Engineer: The site on this ribbon-helix-helix domain-containing protein from Pseudomonadota mixes nonpolar side chains with charged and polar ones. A binder has to cover the greasy surface while compensating any polar groups it takes out of water.

The target is: MDNLYFDNPTSHYLPIQKSIRIQGHVTSISLEKLFWDLLDQIAESQGVKRNQFIASLYIEALNHHGDVKNFTSLLRSACVQHILSKENG

The starting minibinder, 90 residues long, is: SSTVKDVVRVILEIADVYSDDEFLELAGQIAVWMARKLGITVSEKIKKIIKAYIKKNKPEIMAALRKYADGDEGDEVAVERLVVRIALGQ

Predicted structure:
Amino acid sequence: MDNLYFDNPTSHYLPIQKSIRIQGHVTSISLEKLFWDLLDQIAESQGVKRNQFIASLYIEALNHHGDVKNFTSLLRSACVQHILSKENG
Amino acid sequence: SSTVKDVVRVILEIADVYSDDEFLELAGQIAVWMARKLGITVSEKIKKIIKAYIKKNKPEIMAALRKYADGDEGDEVAVERLVVRIALGQ
């Protein structure tokens, strides 16, 4: 009863794990629901699918650093940058 | 509610799970945005000043961000003015 009325605010904190294929390899990514929603918005603004956007970032990070450490941190940082740029419009 | 406020709330909720470096990056982006909103030209020097303050004063910054997300318009302005004071070397 009471939980149904408050699910939306706390659902932003809900960690959601998704498997993403990157060049034939499956990578598991766990992000809070809010950030998945923001990744969808970024991808839409670039005219690509969300998993395509994520894969391109993963490959770029791998090429630049030789490995992918804290990829979820990179994704959250990209989400924050995106939403703050919209607030300047 | 504002999407920026929703992002701030998530950052605060998960702050203890993440490294201090991730908190610094995320909170730093928000603080830079607040300073720019109030007319500060944020150079790399000013960005470093803001980030150094956040790193040294994490509990204070978390409290300020909580006030920004949960407070009224007066609280929002107060937090933005705090960030400007930090940027200018208060």

How do they meet?

Analyst: Mainly through the binder's first two helices and the loop between them. Helix 1 lies across target H12, Y13, E32, L34 and F35, while helix 2 follows the target helix that carries S73, R76, V80 and L84. Every structure and outcome here reflects a computed view of the interface, with no laboratory measurement behind it. Each mutant is built on and compared with the template, the best design so far.

Engineer: In helix 2, binder Q29 hydrogen-bonds to target S77 and the backbone of Q81, and rests against V80. What does Q29M do?

Analyst: Predicted affinity is higher, and this mutant becomes the template. Methionine gives up the hydrogen bonds but lies against the same three residues. A flexible nonpolar chain probably suits the surface around target V80 and costs less to remove from water than an amide, whose hydrogen bonds at an interface largely replace ones it already makes with solvent.

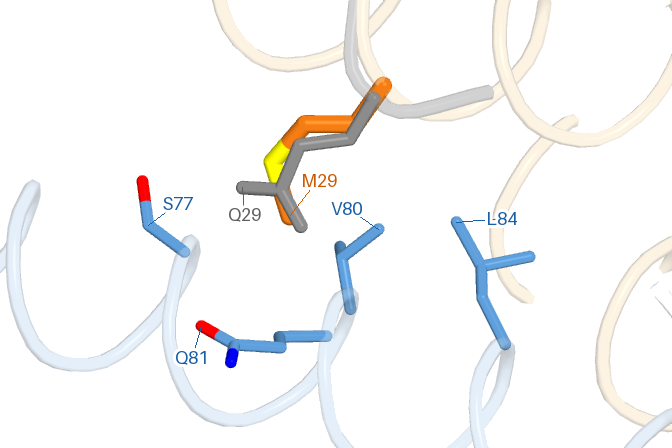
Q29M is shown with target S77, V80, Q81 and L84, with the old side chain gray, the new one orange and target residues blue. Dashes in these pictures mark polar contacts in a single prediction; the discussion ignores those that don't recur across predictions.

Engineer: Binder E22, also in helix 2, touches target S73 and forms a salt bridge with R76. What about E22Y?

Analyst: It is predicted to destabilize the complex greatly, so glutamate stays. Tyrosine still meets target S73, but the salt bridge goes, and binder I14 loses contact with target E32. The missing charge pair is the likely cause, since a neutral ring cannot balance arginine's positive charge as a carboxylate does.

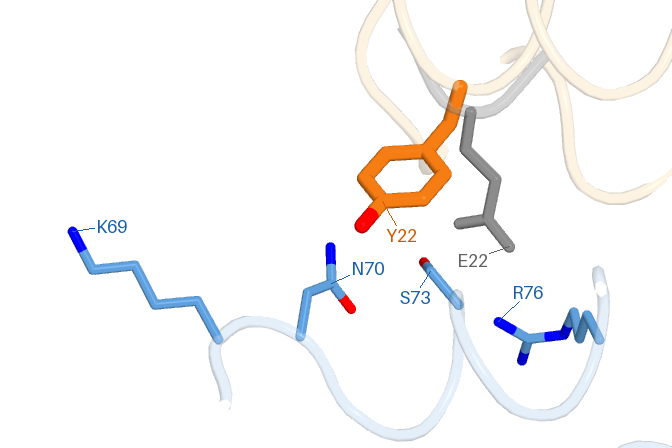
E22Y is shown with target K69, N70, S73 and R76.

Engineer: In helix 1, binder E13 leans on target Y13. How does E13S fare?

Analyst: Predicted affinity is about the same, so the template stays. Serine still reaches the tyrosine, suggesting that this contact needs neither glutamate's length nor its charge.

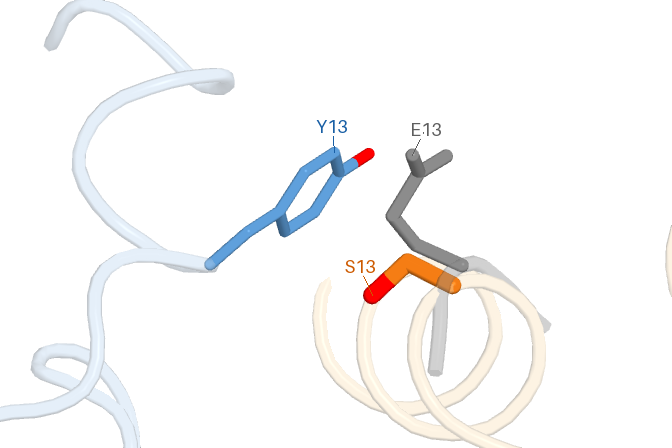
E13S appears beside target Y13.

Engineer: Binder I30, in helix 2, only grazes target L84. What happens with I30D?

Analyst: Predicted affinity is far lower, and the mutant is set aside. No reliable bound arrangement emerges, so new contacts cannot be described. Aspartate may put a charge where the binder needs nonpolar packing, and it is also generally unfavorable in the middle of a helix.

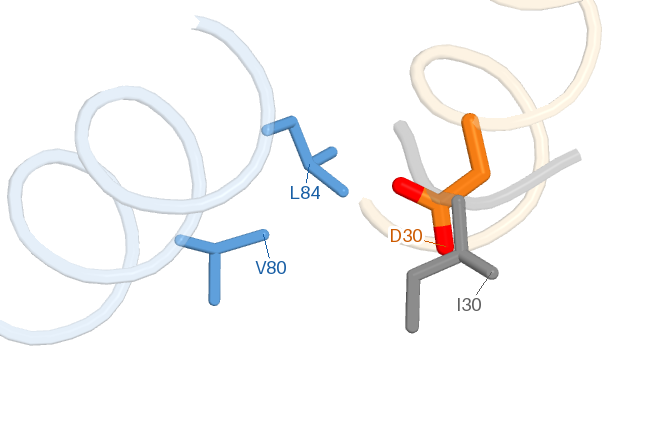
I30D is overlaid on the template's pose, with target V80 and L84.

Engineer: Binder V4, in helix 1, sits against target L84 and E87. And V4W?

Analyst: That replacement is predicted to destabilize the complex, and valine is retained. Tryptophan contacts target I83 and E87 and hydrogen-bonds to the latter, but leaves L84. The large ring probably fits this spot less well than compact valine, and the added hydrogen bond does not seem to make up the difference.

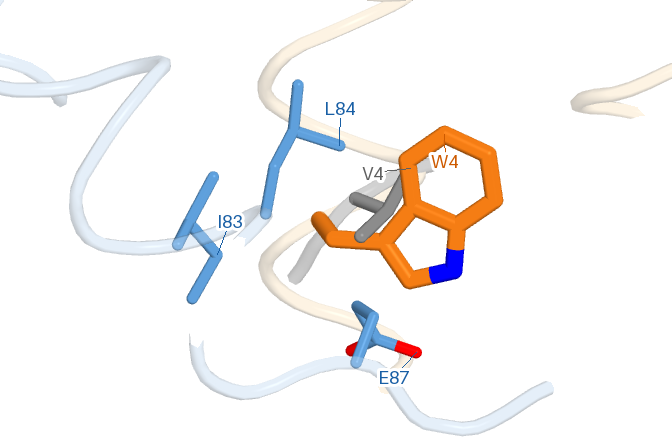
V4W is shown with target I83, L84 and E87.

Engineer: Back at binder E22, with its contact to target S73 and salt bridge to R76, what does E22R give?

Analyst: Much lower predicted affinity, so the template holds. Arginine hardly reaches target S73, the bridge is gone, and binder Y18 loses its hydrogen bond to target R76. Like charges may repel here, but since neutral and positive replacements both do badly, the simplest reading is that R76 needs an acidic partner.

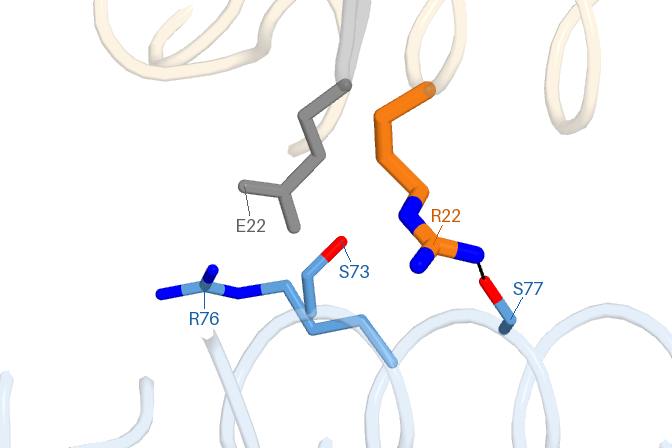
E22R is shown with target S73, R76 and S77.

Engineer: Suppose binder E13, resting on target Y13, is trimmed by E13A?

Analyst: Predicted affinity is essentially unchanged, and the replacement is not kept. Alanine maintains the contact, so the atoms nearest the backbone may be all it takes.

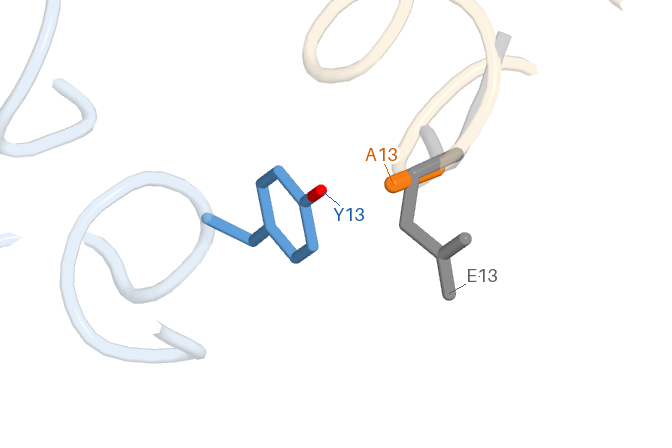
E13A appears beside target Y13.

Engineer: I30V takes one carbon from a binder residue that brushes target L84. What follows?

Analyst: Predicted affinity is lower, and isoleucine stays. Valine brushes L84 too, while binder V7 gains target V80 and I83, and binder V10 loses target E32. These shifts in helix 1 suggest that position 30 helps set how the binder's helices sit together.

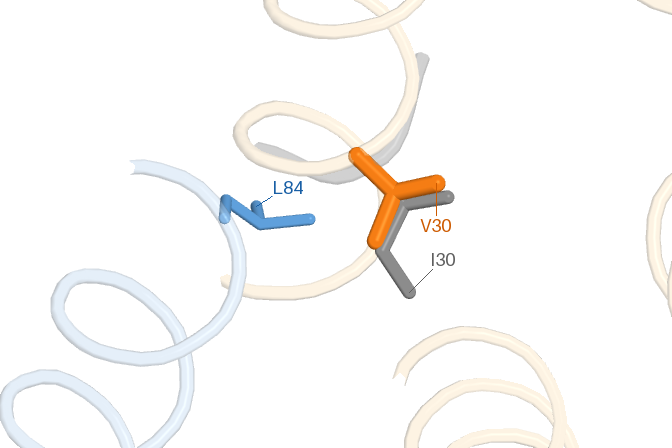
I30V appears beside target L84.

Engineer: Farther along helix 2, binder R36 has no lasting contact with the target. What comes of R36L?

Analyst: The predicted stability of the complex hardly moves, so the template keeps arginine. Leucine finds no regular partner on the target either. Binder W33 picks up a hydrogen bond to target N88, without evident benefit. Position 36 probably lies too far to the edge of the interface for its charge to matter much.

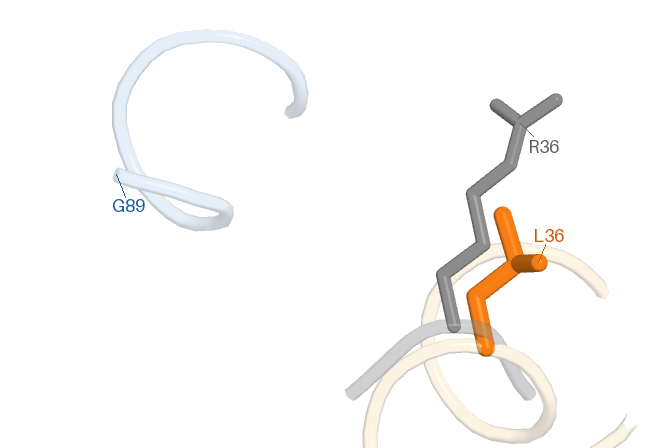
R36L appears with target G89.

Engineer: And I30Y, putting a ring where binder I30 makes its glancing contact with target L84?

Analyst: It is predicted to destabilize the complex severely, and is dropped. Tyrosine still scarcely meets L84. Binder V7 gains target I83, but binder V4 loses target L84 and binder I14 loses target E32. With charged, smaller and larger residues all disfavored, isoleucine's shape probably supports the binder's own packing, and through that the placement of the side chains that do meet the target.

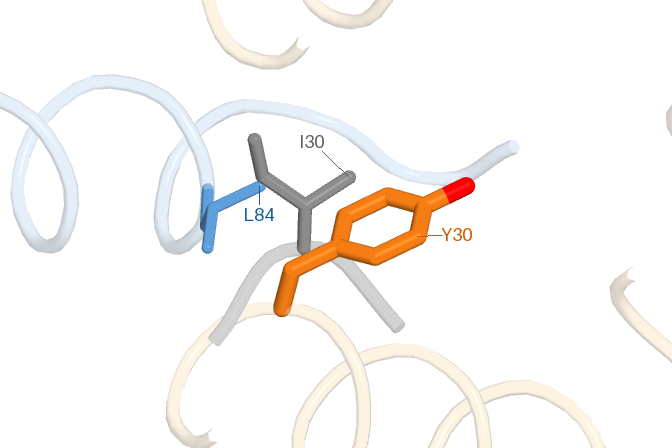
I30Y appears beside target L84.

Engineer: Binder E25, in helix 2, just skims target S77. E25Q keeps its shape and removes its charge. What is the result?

Analyst: Predicted affinity stays level, and the template is unchanged. Glutamine makes the same faint contact with target S77. Unlike binder E22, this glutamate has no salt bridge to the target to lose, which may be why its charge is dispensable.

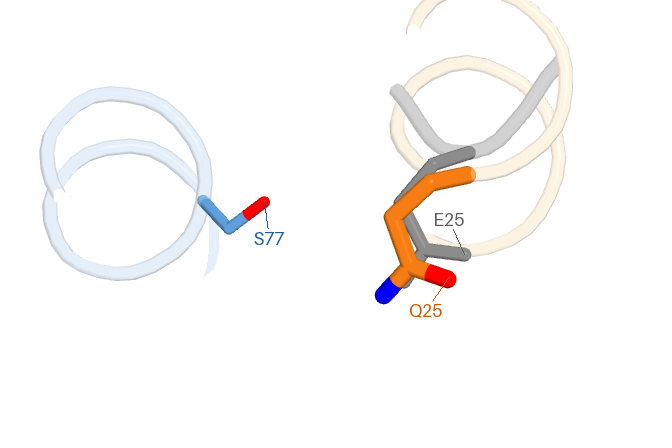
E25Q is shown next to target S77.

Engineer: Binder S2 lies in the loop ahead of helix 1, with no consistent partner on the target. How does S2I do?

Analyst: It is predicted to stabilize the complex, so this mutant, which also carries Q29M, becomes the template. Isoleucine settles against target L34, D37 and L38. Binder T3 lets go of target I83 while binder V7 takes it up, and binder L26 gains contact with target R76. The likely benefit is that a branched hydrocarbon covers two target leucines that the small, polar serine does not engage, extending the nonpolar patch under helix 1.

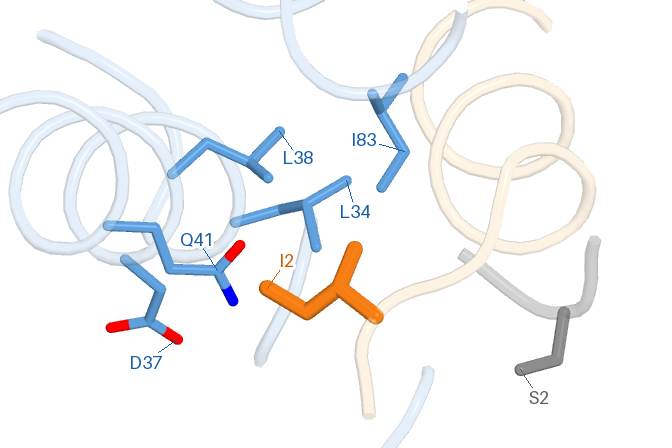
S2I is shown with target L34, D37, L38, Q41 and I83, with the old binder laid onto the new pose.

Engineer: What if binder E13, which lies against target Y13, becomes aromatic itself through E13Y?

Analyst: There is no appreciable change in predicted affinity, and glutamate remains. The binder's new tyrosine rests on the target's tyrosine and adds no other partner. Serine, alanine and tyrosine all do about as well as glutamate, so this contact seems largely indifferent to the side chain.

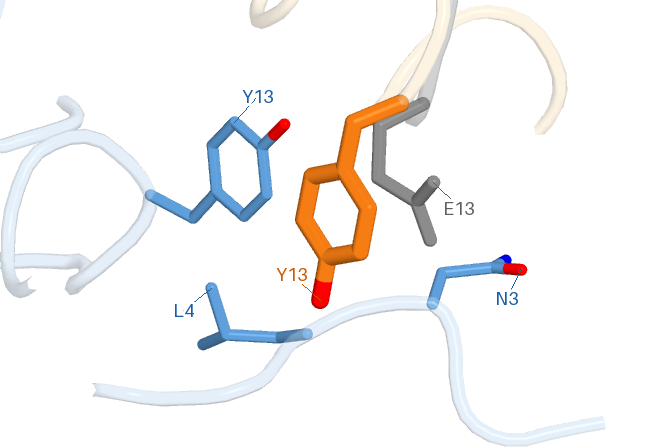
Binder replacement E13Y is shown with target N3, L4 and Y13.

Engineer: Next to it in helix 1, binder I14 presses against target E32. What does I14V change?

Analyst: Predicted affinity is much as before, so the template stands. Valine still reaches target E32. Both residues offer only hydrocarbon to an acidic neighbor, and isoleucine's extra carbon apparently contributes little.

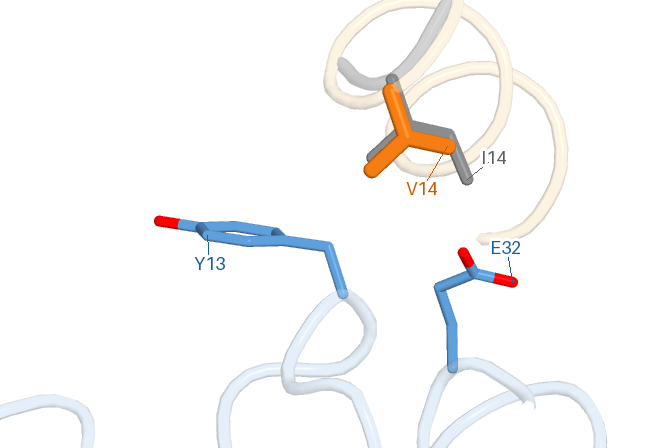
I14V is shown with target Y13 and E32.

Engineer: Binder K37, in helix 2, makes no persistent contact with the target. How about K37R?

Analyst: It is predicted to leave the complex about as stable, and is not carried forward. Arginine reaches G89, the target's last residue, while binder L26 loses its contact with target R76. Chain ends are often mobile, so a touch there may be worth little.

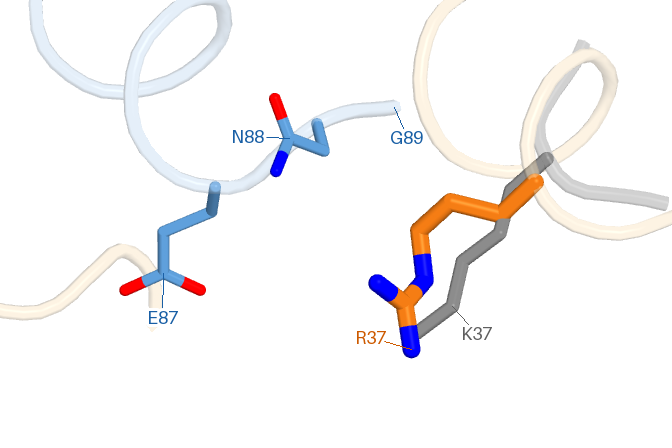
K37R appears with target E87, N88 and G89.

Engineer: Binder L82 belongs to helix 5 and has no regular contact with the target. What happens with L82A?

Analyst: Predicted affinity is about equal to that of the template, which keeps its leucine. Alanine also stays clear of the target, and the lost bulk apparently leaves the binding face intact. That does not tell us whether the free binder would fold equally well.

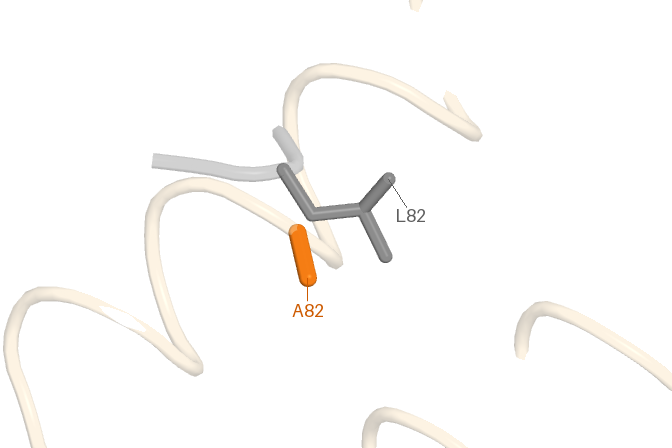
L82A is shown with no target residue close enough to be drawn.

Engineer: In helix 2, binder W33 lies on target L84 and hydrogen-bonds to its backbone. What does W33Q give?

Analyst: Similar predicted affinity, so tryptophan stays. Glutamine keeps the contact with target L84 but not the hydrogen bond. Neither that bond nor the full ring appears essential, so a side chain's size is an uncertain guide to its importance.

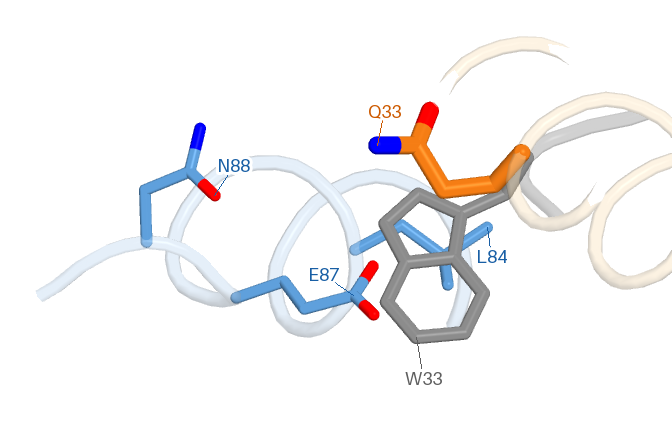
W33Q is shown with target L84, E87 and N88.

Engineer: Returning to binder I14 and its contact with target E32, how does I14R fare?

Analyst: Predicted affinity is higher, and the mutant becomes the template. Arginine forms a salt bridge with target E32 and also lies along target Y13 and P15, while binder Y18 gains a packing contact with E32. Arginine probably helps by giving the acid a countercharge, which neither isoleucine nor valine can, and by covering more surface with its long chain. This mutant does not separate the two effects.

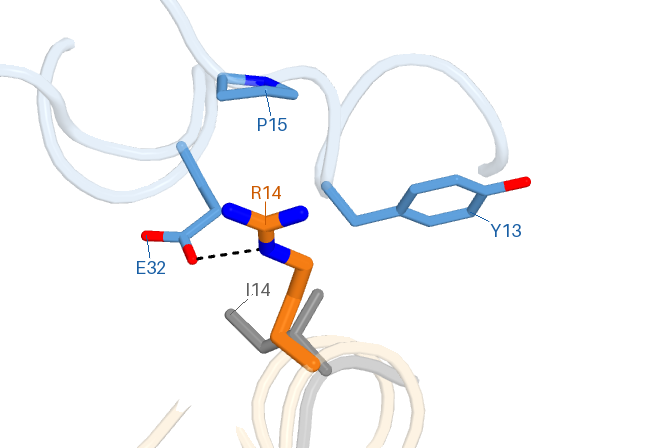
I14R is shown with target Y13, P15 and E32.

Engineer: Which design comes out best overall?

Analyst: The one carrying S2I, I14R and Q29M. Its predicted affinity is far higher than the starting design's, and its interface is modelled with confidence.

Its sequence is: SITVKDVVRVILERADVYSDDEFLELAGMIAVWMARKLGITVSEKIKKIIKAYIKKNKPEIMAALRKYADGDEGDEVAVERLVVRIALGQ

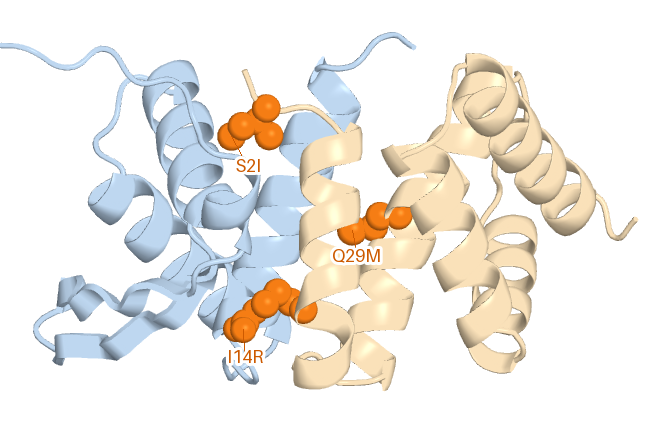
The whole final complex is shown with the target pale blue, the binder pale orange and the side chains from S2I, I14R and Q29M as orange spheres.

Engineer: So what does this target want from a binder?

Analyst: The predictions favor well-fitted nonpolar side chains on its greasy patches: isoleucine at binder position 2 against target L34 and L38, compact valine at 4 against target I83 and L84, and methionine at 29 over target S77, V80 and Q81. They also favor opposite charges for two target residues, with glutamate at binder position 22 facing R76 and arginine at 14 facing E32. Binder Y18 hydrogen-bonds to both of those, and binder V7 and V10 cover target L34, though no mutant tests these three directly. Isoleucine is preferred at binder position 30, probably as internal support.

Binder positions 13, 25, 33, 36, 37 and 82 tolerate the replacements tried, with no clear gain. What the predictions disfavor is a bulky ring at position 4, losing the acid at 22, and a smaller, larger or charged residue at 30.